Designing an antibody Fv against a TusA family sulfurtransferase

The target is a sulfurtransferase TusA family protein: MSHADWEDVVDSPEELDDETAESLLEGAAAVQDMTGEVCPYPQIEAKKAIQRLESGDLLVQETDHVPSTENVPKSVEGEAEAQVWRSGDGLYRIFLRKA

The starting Fv, numbered sequentially along each chain, is: VH: EVQLVESGGGLVQPGGSLRLSCAASGFTLSLFYMNWVRQAPGKGLEWVGEIKDEDSGGTTHYAESVKGRFTISRDDSKNSLYLQMNSLKTEDTAVYYCARLANLDSKYFILLGQKEPWGQGTTVTVSS VL: DIVMTQTPLSLSVTPGQPASISCKSSQSLLLRFGFTGLNWVLQKPGQSPQRLIYEVSRRDSGVPDRFSGSGSGTDFTLKISRVEAEDVGVYYCMQTKSPPTFGQGTKLEIK

Here is the predicted structure of the unmutated complex.
């Protein structure tokens, strides 16, 4: 595989299946409800929550704002790794594991 | 390593005052709810009061038994928590602990599963 | 204030045998997002309190798996599957939904 084809740099976070997302949620250290909120509040609040976490801890942000599924991970790039779950009815969970 | 160290305990007469200190290291104290908990000799743990994180307004709440007599404050520049105790009574005799209780419940999030450090305790004796 | 009631208040156990401690709250401890603000704290003789279990059933780092928590709403249980000598001390349930409050404590001794 060439450099250009690829998985090495993920601008969009990995999407989770339902079973994995439910399992990860059970281990969350923090949960945020950002439904009804738009830029910049999801990013601001994710950063605030991450400041309070330990390395390896999982933050789960719930949102109905589609751009947050990319913007929140990007705003904490280098501080946390992101995975996303989609409900199929307009609800999303952004799973942020603090580095 | 997250640590809390209490100091300022001692012997005081009824009606007197005393100020306890709690130095925090390894975390930013103003990001968390902080609590004072006490334990009278031979008794169980009794919550004394809390100060909320700065983002939640830094408001304080107290157990009814100490309300109006005790004041919790925070000095962010020293990363330190204080308990000012006035009008002390013999029933205030206890070991006093500062503790970070992990259950932060702010407008947007609930924080669970963080380390919950307790200090080593400082002894207050109120006696004639 | 939320009143926390523990039973028993004292427990004497032969090493290797199980122990069970009950904690009941005067109000539901349910938080937002389906979490429950119920913790278990152990104070070993001569030591500061230390948390063992948070959010009903989640063990803190370094806590042996012989400790387990369960329950919901207002009724909670801490179980020790096989008591060891190092487990002696006073166990408190603590709620963190409202201003924190503690149960009376359960003193665990080795018979």
């Amino acid at each position: 595989m060439s450099h250009a084809d690829w998985e090495d740099v993920v601008d969009s976070p990995e999407e989770l299946d339902d079973e994995t997302a439910e399992s990860l949620l059970e281990g969350a250290a923090a949960v945020q409800d950002m439904t009804g909120e738009v830029c910049p509040y999801p990013q601001i609040e994710a950063k605030k929550a991450i400041q309070r976490l330990e390395s390896g801890d999982l933050l789960v942000q719930e949102t109905d704002h589609v751009p947050s599924t990319e913007n929140v991970p990007k705003s904490v790039e280098g501080e946390a790794e992101a995975q996303v779950w989609r409900s199929g009815d307009g609800l999303y969970r952004i799973f942020l594991r603090k580095a | 390593e997250v640590q809390l160290v209490e100091s300022g305990g001692g012997l005081v007469q009824p009606g007197g005052s005393l100020r306890l200190s709690c130095a925090a290291s390894g975390f930013t104290l103003s990001l968390f709810y902080m609590n004072w908990v006490r334990q009278a000799p031979g008794k169980g743990l009794e919550w004394v009061g809390e100060i909320k994180d700065e983002d939640s307004g830094g408001t304080t709440h107290y157990a009814e038994s100490v309300k109006g007599r005790f004041t919790i404050s925070r000095d962010d520049s020293k990363n330190s928590l204080y308990l000012q105790m006035n009008s002390l009574k013999t029933e205030d005799t206890a070991v006093y602990y500062c503790a970070r209780l992990a259950n932060l419940d702010s407008k947007y999030f609930i924080l669970l599963g963080q380390k919950e450090p307790w200090g080593q305790g400082t002894t207050v004796t109120v006696s004639s | 204030d939320i009143v926390m009631t523990q039973t028993p208040l004292s427990l004497s156990v032969t090493p290797g045998q199980p122990a069970s401690i009950s904690c009941k709250s005067s109000q539901s401890l349910l938080l937002r997002f389906g979490f429950t603000g119920l913790n278990w704290v152990l104070q070993k003789p001569g030591q500061s309190p230390q948390r063992l279990i948070y959010e009903v059933s989640r063990r803190d780092s370094g806590v042996p798996d012989r400790f387990s928590g369960s329950g919901s709403g207002t009724d909670f249980t801490l179980k020790i599957s096989r008591v060891e000598a190092e487990d002696v001390g006073v166990y408190y349930c603590m709620q963190t939904k409202s201003p924190p409050t503690f149960g009376q404590g359960t003193k665990l001794e080795i018979k």

Every structure and binding outcome here is a computed prediction, and nothing has been measured.

Suppose heavy-chain Leu31Trp and Tyr108Phe are introduced together. Leu31 touches target Gln51 and Arg52, while Tyr108 lies against target Met34, Glu37 and Glu45 and pairs backbones with Asp33. What happens to binding?

Prediction: Probably little change, so the starting design remains the current lead. Trp31 still touches target Arg52. Phe108 keeps target Met34 and bonds through its backbone to Gln32, but leaves the glutamates. New salt bridges elsewhere may offset the losses.

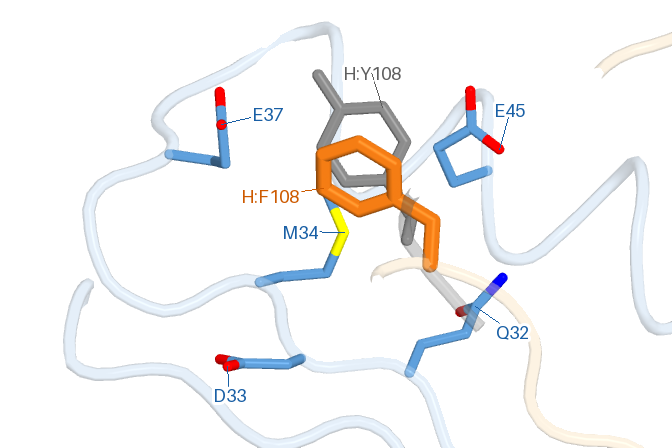
Heavy-chain Tyr108Phe, with the old side chain gray, the new one orange, and target residues including Met34, Glu37 and Glu45 blue. Each close-up shows one of several predicted models, with close polar atoms joined by dashes; the description keeps to bonds found in a majority of the models.

If heavy-chain Tyr108Phe goes in with heavy-chain Gln114Glu instead, is the complex more or less stable? Tyr108 starts beside target Met34, and Gln114 hydrogen-bonds to target Asp57.

Prediction: Less stable. The pose shifts, moving Phe108 to target Ala30, Gln32 and Ala49, and heavy-chain Phe109 replaces Ile110 as backbone partner to target Val31. Glu114 loses the Asp57 bond, possibly through charge repulsion, though neither swap is isolated.

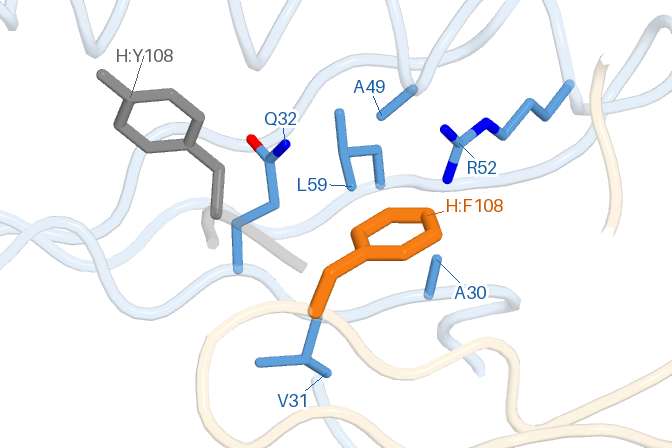
Heavy-chain Tyr108Phe near target Ala30, Gln32 and Ala49, with the old binder laid onto the new pose.

Heavy-chain Phe109, in CDR-H3, rests against target Gln32, Ala49 and Arg52. Compared with the current lead, does a Phe109Arg candidate have improved binding?

Prediction: No, binding declines. Arg109 gives up that packing and puts a positive charge near target Arg52. Both effects probably hurt.

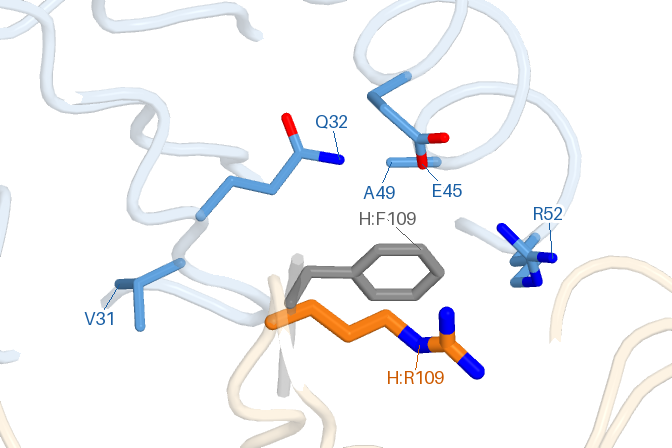
Heavy-chain Phe109Arg beside target Gln32, Ala49 and Arg52.

Is binding gained or reduced with heavy-chain Phe32Tyr and light-chain Arg58Asn? Phe32 leans on target Arg52, and Arg58 hydrogen-bonds to the target backbone at Glu26 and Ala28.

Prediction: Reduced. Tyr32 trades packing for a hydrogen bond to the backbone of target Arg52, and the shorter Asn58 makes no lasting contact. This pair alone cannot tell us which loss matters.

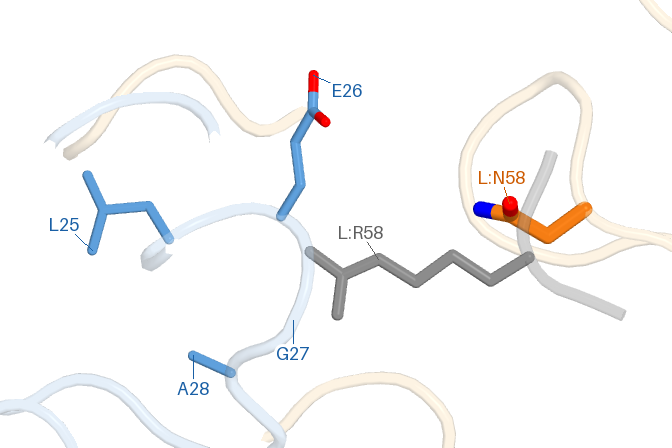
Light-chain Arg58Asn beside target Glu26, Gly27 and Ala28.

How would you characterise the impact of heavy-chain Asp105Asn and Tyr108Lys on the bound state? Asp105 has no consistent target partner, while Tyr108 lies against target Met34, Glu37 and Glu45.

Prediction: The bound state is stabilised, and this candidate becomes the current lead. Lys108 keeps the backbone pairing with target Asp33 and forms a salt bridge to Glu37. Light-chain Arg32 also gains a bridge to target Asp33. A positive side chain plausibly suits this acidic patch, though removing the charge of Asp105 may contribute.

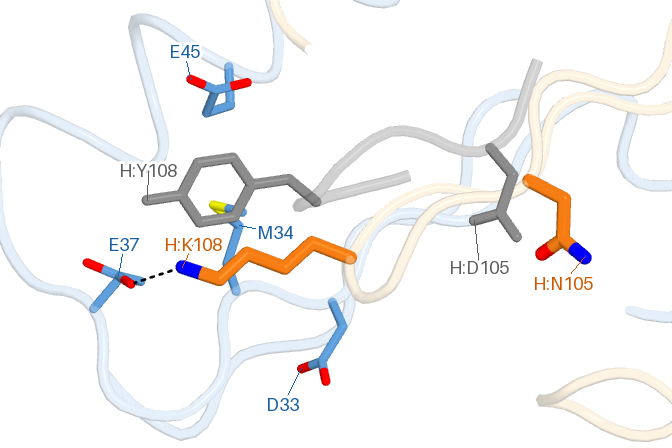
Heavy-chain Tyr108Lys and Asp105Asn, with target Asp33, Met34, Glu37 and Glu45.

Suppose heavy-chain Leu31Pro and light-chain Phe35Met enter this new lead. Leu31 touches target Gln51 and bonds through its backbone to Arg52, while Phe35 covers target Val31. What happens to binding?

Prediction: It probably weakens a great deal. Pro31 keeps the bond to target Arg52 and Met35 still meets target Val31, so the contacts do not explain the drop. Proline may strain CDR-H1, or methionine may be a poor substitute for the ring.

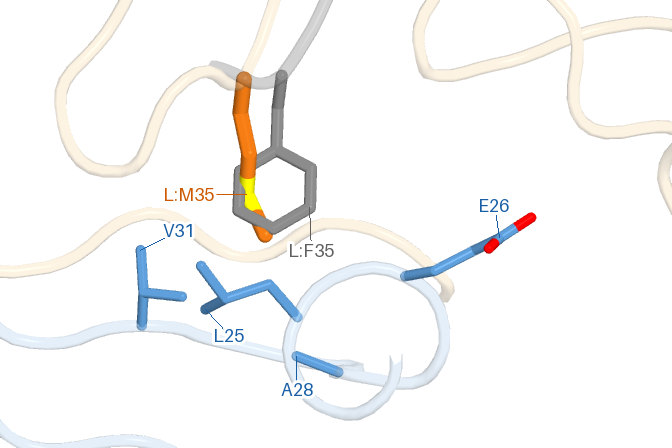
Light-chain Phe35Met beside target Leu25, Glu26 and Val31.

Heavy-chain Ser56 has no regular target contact, and heavy-chain Gln114 now only grazes target Ala29, Glu54 and Asp57. If Ser56Gly and Gln114Val go in, is the complex more or less stable?

Prediction: About equally stable, so neither swap is kept. Gly56 makes no lasting contact, and Val114 only brushes target Ala29, Arg52 and Leu53. Heavy-chain Gly113 gains a backbone bond to target Ala29, with no evident net benefit.

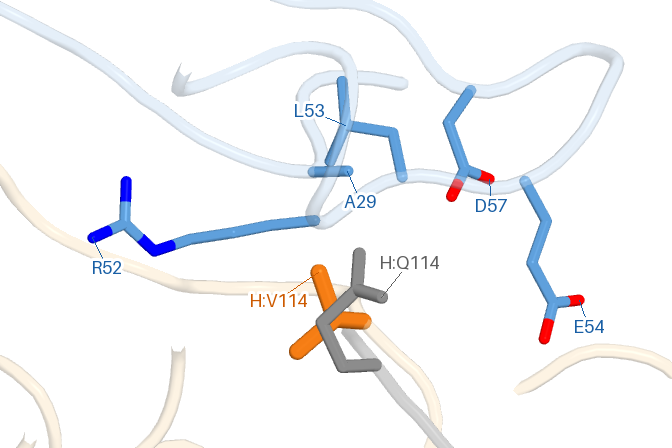
Heavy-chain Gln114Val near target Ala29, Leu53 and Asp57.

In the current lead, heavy-chain Phe109 contacts target Ala30, Gln32 and Ala49. Does a Phe109Leu version bind better?

Prediction: Yes, binding improves, and Leu109 is carried forward. It retains target Gln32 and Ala49, while heavy-chain Lys108 settles against target Met34. A smaller side chain that is still hydrophobic seems to fit more comfortably between the target's strand and helix.

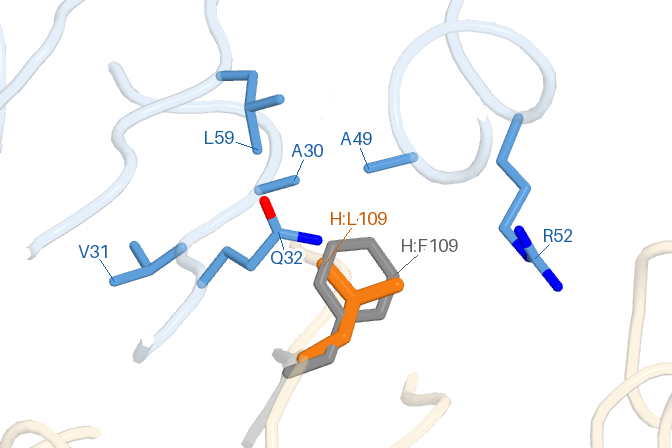
Heavy-chain Phe109Leu among target Ala30, Gln32, Ala49 and Arg52.

Is binding gained or reduced with heavy-chain Lys108Tyr and light-chain Phe33Arg? Lys108 bridges to target Glu37 and touches Met34, while Phe33 lies over target Val31 and Asp33.

Prediction: Sharply reduced. Tyr108 offers target Glu37 a hydrogen bond in place of the salt bridge. Arg33 bridges to target Asp33 and Glu62 but leaves Val31. The new polar contacts apparently cannot repay the lost charge at one site, the lost ring at the other, or both.

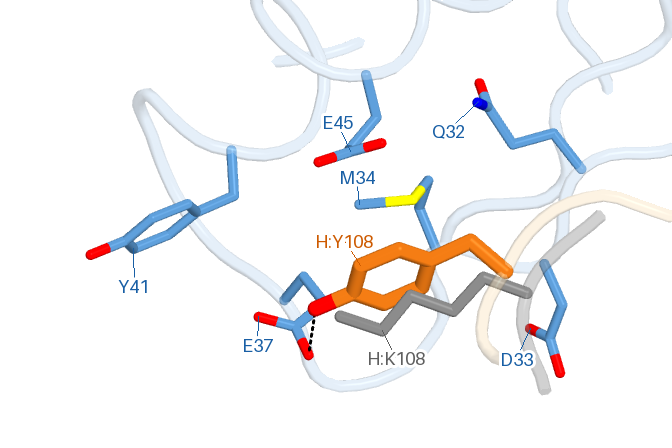
Heavy-chain Lys108Tyr beside target Met34, Glu37 and Glu45.

Heavy-chain Leu109 nestles against target Gln32 and Ala49, and heavy-chain Leu112 pairs backbones with target Ala29. How do Leu109Thr and Leu112Met affect the bound state?

Prediction: It is destabilised. Thr109 hydrogen-bonds to target Gln32 but no longer reaches Ala49. Met112 keeps its backbone bond and adds contact with target Ala29 and Val31. Lost hydrophobic bulk at 109 is a plausible cause, although the methionine may share the blame.

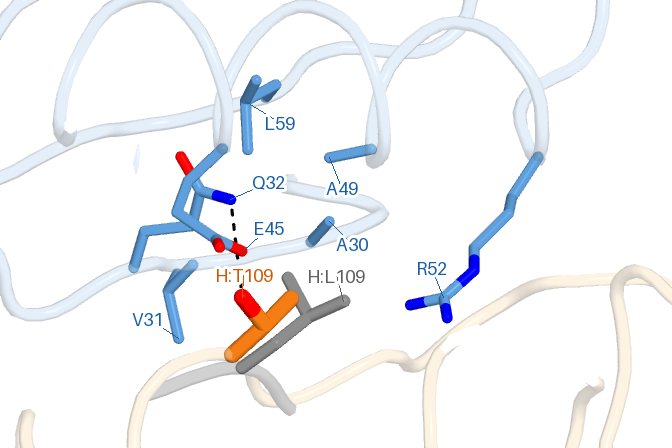
Heavy-chain Leu109Thr near target Gln32, Ala49 and Arg52.

Suppose heavy-chain Ala102Pro is introduced, at a CDR-H3 position with no persistent target contact. What happens to binding?

Prediction: It probably weakens. Pro102 does not engage the target either, but heavy-chain Lys115 loses its salt bridge to target Glu54. Proline restricts the backbone, so it may act indirectly through the shape of the loop.

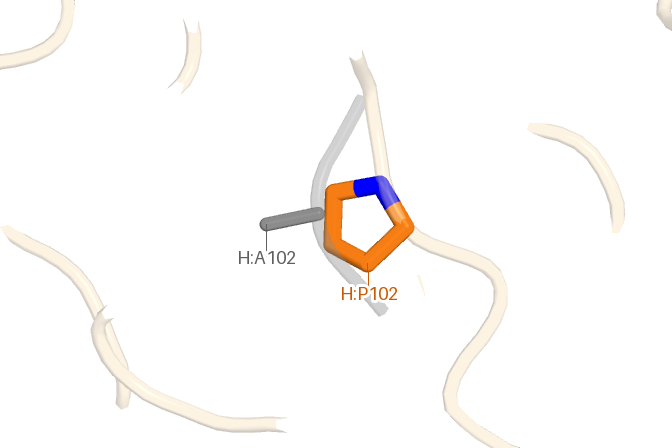
Heavy-chain Ala102Pro, with no target residue close enough to be drawn.

If heavy-chain Gln114Val and light-chain Phe33Tyr go in together, is the complex more or less stable? Gln114 skims target Ala29, Arg52, Leu53 and Asp57, and Phe33 rests on target Val31 and Asp33.

Prediction: More stable, and both swaps join the current lead. Tyr33 keeps target Val31 and now touches and hydrogen-bonds to Glu62. Val114 stays peripheral, while heavy-chain Gly113 again pairs with target Ala29. Since an earlier candidate with Val114 changes little, tyrosine is the likelier contributor, though it is not tested alone.

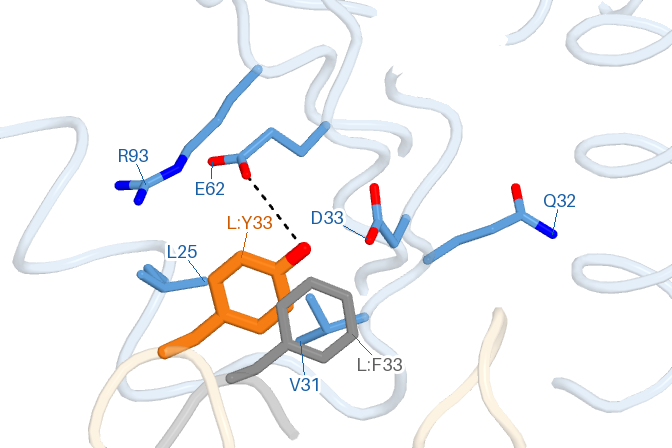
Light-chain Phe33Tyr beside target Val31, Asp33 and Glu62.

Heavy-chain Phe32 presses against target Arg52, and heavy-chain Gly113 has its backbone bond to target Ala29. Does a candidate with Phe32Tyr and Gly113Asp bind better than the current lead?

Prediction: No, binding declines steeply. Tyr32 hardly reaches target Arg52, Asp113 loses the backbone bond, and light-chain Phe35 parts from target Leu25 and Glu26. The loop may need glycine's small size or flexibility at 113, and poorer packing at 32 may add to the cost.

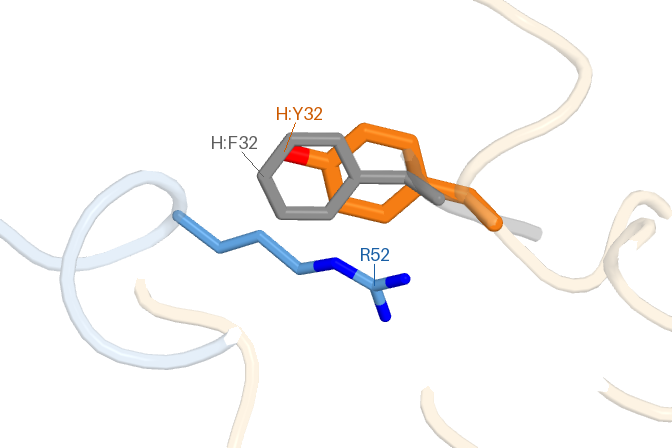
Heavy-chain Phe32Tyr beside target Arg52.

Is binding gained or reduced with light-chain Tyr33Arg alone? The tyrosine touches target Val31 and hydrogen-bonds to Glu62.

Prediction: Reduced. Arg33 forms salt bridges to target Asp33 and Glu62 but abandons Val31, and light-chain Phe35 loses target Leu25 and Glu26. Even beside acidic residues, aromatic packing appears to be worth more here than a complementary charge.

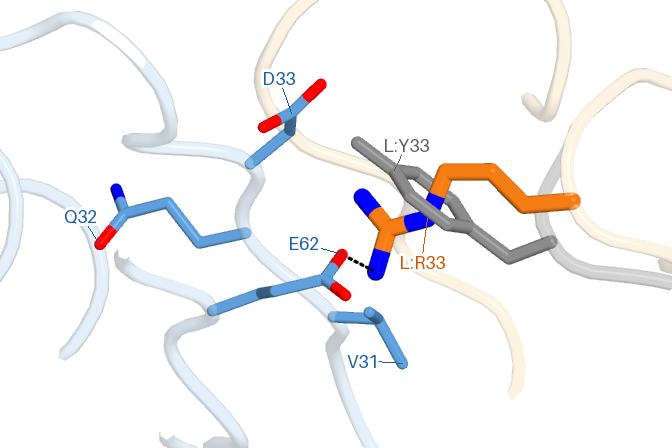
Light-chain Tyr33Arg near target Val31, Asp33 and Glu62, with the old binder laid onto the new pose.

What impact do heavy-chain Leu31Phe and light-chain Tyr33Leu have on the bound state? Leu31 holds target Arg52 through packing and a backbone bond, while Tyr33 spans target Val31 and Glu62.

Prediction: The bound state is destabilised. Phe31 keeps target Arg52 and adds Gln51, but heavy-chain Leu109 and Leu111 lose touch with that arginine. Leu33 meets only target Asp33. Losing the tyrosine's ring and hydroxyl is a reasonable explanation, though the larger residue at 31 could also matter.

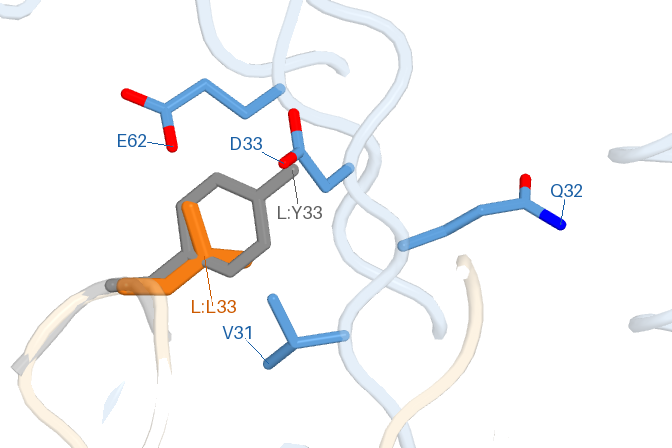
Light-chain Tyr33Leu near target Val31, Asp33 and Glu62, with the old binder laid onto the new pose.

Suppose heavy-chain Phe32Asp replaces the ring that lies against target Arg52. What happens to binding?

Prediction: It probably weakens severely. Asp32 does form a salt bridge to target Arg52, but heavy-chain Asp55 loses its own, and heavy-chain Leu111 loses contact with the same arginine. With acidic partners already present, another probably just competes, at the price of the ring's packing.

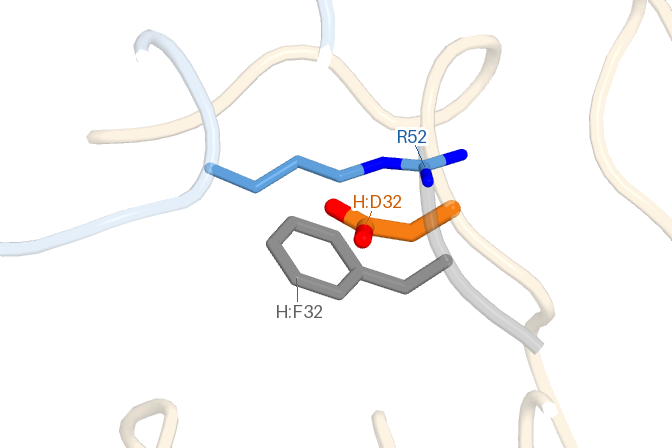
Heavy-chain Phe32Asp beside target Arg52.

Light-chain Arg58, in CDR-L2, now hydrogen-bonds to the backbone of target Glu26. If Arg58Asn goes in by itself, is the complex more or less stable?

Prediction: About equally stable, and the current lead stays. Asn58 only brushes target Glu26, so the bond seems dispensable. This points to heavy-chain Phe32Tyr as the costly half of their earlier pairing, although the surrounding design now differs.

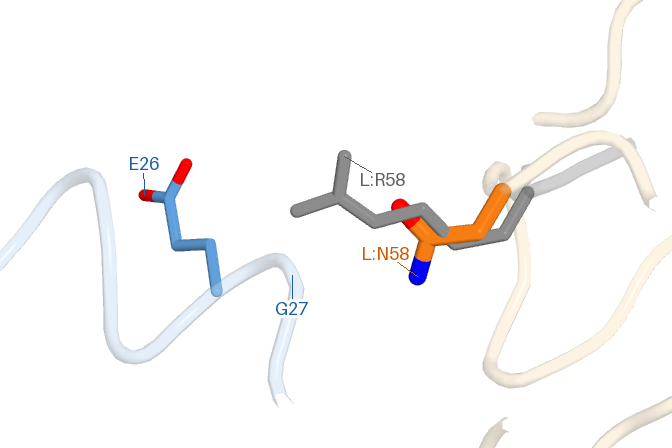
Light-chain Arg58Asn beside target Glu26 and Gly27.

Does heavy-chain Phe32Pro, at the CDR-H1 position that sits against target Arg52, improve binding over the current lead?

Prediction: No, binding declines greatly. Pro32 makes no lasting target contact, and neighbouring heavy-chain Leu31 loses both its packing and its backbone bond to target Arg52. Proline probably distorts the loop as well as removing the ring.

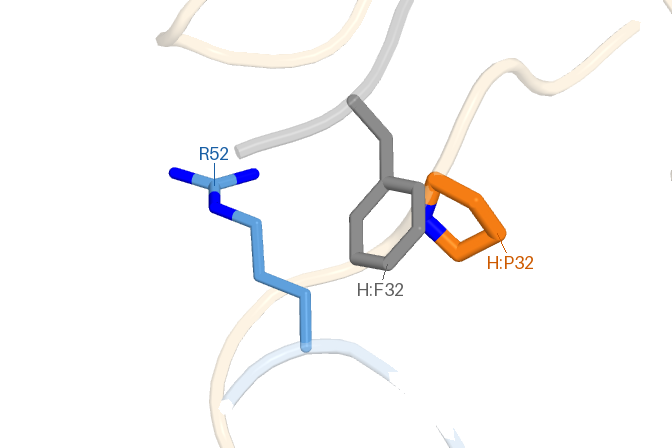
Heavy-chain Phe32Pro beside target Arg52.

The best design overall carries heavy-chain Asp105Asn, Tyr108Lys, Phe109Leu and Gln114Val with light-chain Phe33Tyr. It is predicted to bind far better than the starting Fv, and its interface is modelled with confidence. Its sequence is: VH: EVQLVESGGGLVQPGGSLRLSCAASGFTLSLFYMNWVRQAPGKGLEWVGEIKDEDSGGTTHYAESVKGRFTISRDDSKNSLYLQMNSLKTEDTAVYYCARLANLNSKKLILLGVKEPWGQGTTVTVSS VL: DIVMTQTPLSLSVTPGQPASISCKSSQSLLLRYGFTGLNWVLQKPGQSPQRLIYEVSRRDSGVPDRFSGSGSGTDFTLKISRVEAEDVGVYYCMQTKSPPTFGQGTKLEIK

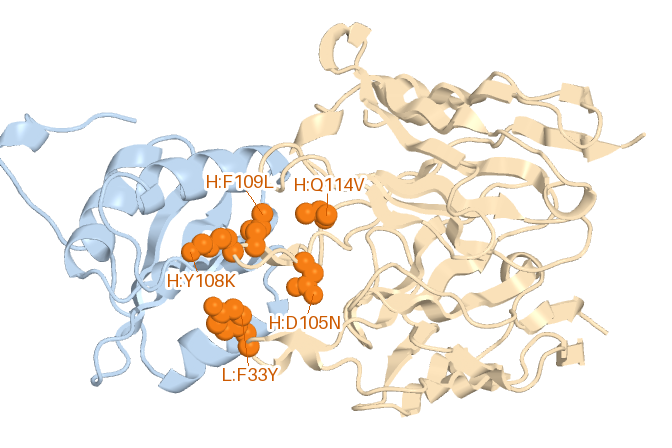
The whole final complex, with the target pale blue, the binder pale orange, and side chains that differ from the start as orange spheres.

So what does this target want from a binder? The predictions favor a CDR-H3 that runs along the target's strand, with heavy-chain 108, 110, 112 and 113 pairing backbones with target Asp33, Val31 and Ala29. On that loop they favor lysine at 108, facing target Glu37, and a medium-sized hydrophobic residue, leucine, at 109. Around target Arg52 they favor heavy-chain Phe32, supported by Leu31 and Leu111, with Asp53 and Asp55 supplying the negative charge. On the light chain they favor rings over target Val31, especially Tyr33, which also reaches target Glu62. The evidence for heavy-chain Lys108 and Gly113 and light-chain Phe35 comes only from paired swaps, so it is less certain.

The predictions disfavor proline at heavy-chain 32 or 102, and perhaps 31, arginine and probably threonine at heavy-chain 109, and possibly acidic residues at heavy-chain 113 and 114. They also disfavor trading the ring at heavy-chain 32 or light-chain 33 for a charged side chain, even when the trade creates a salt bridge.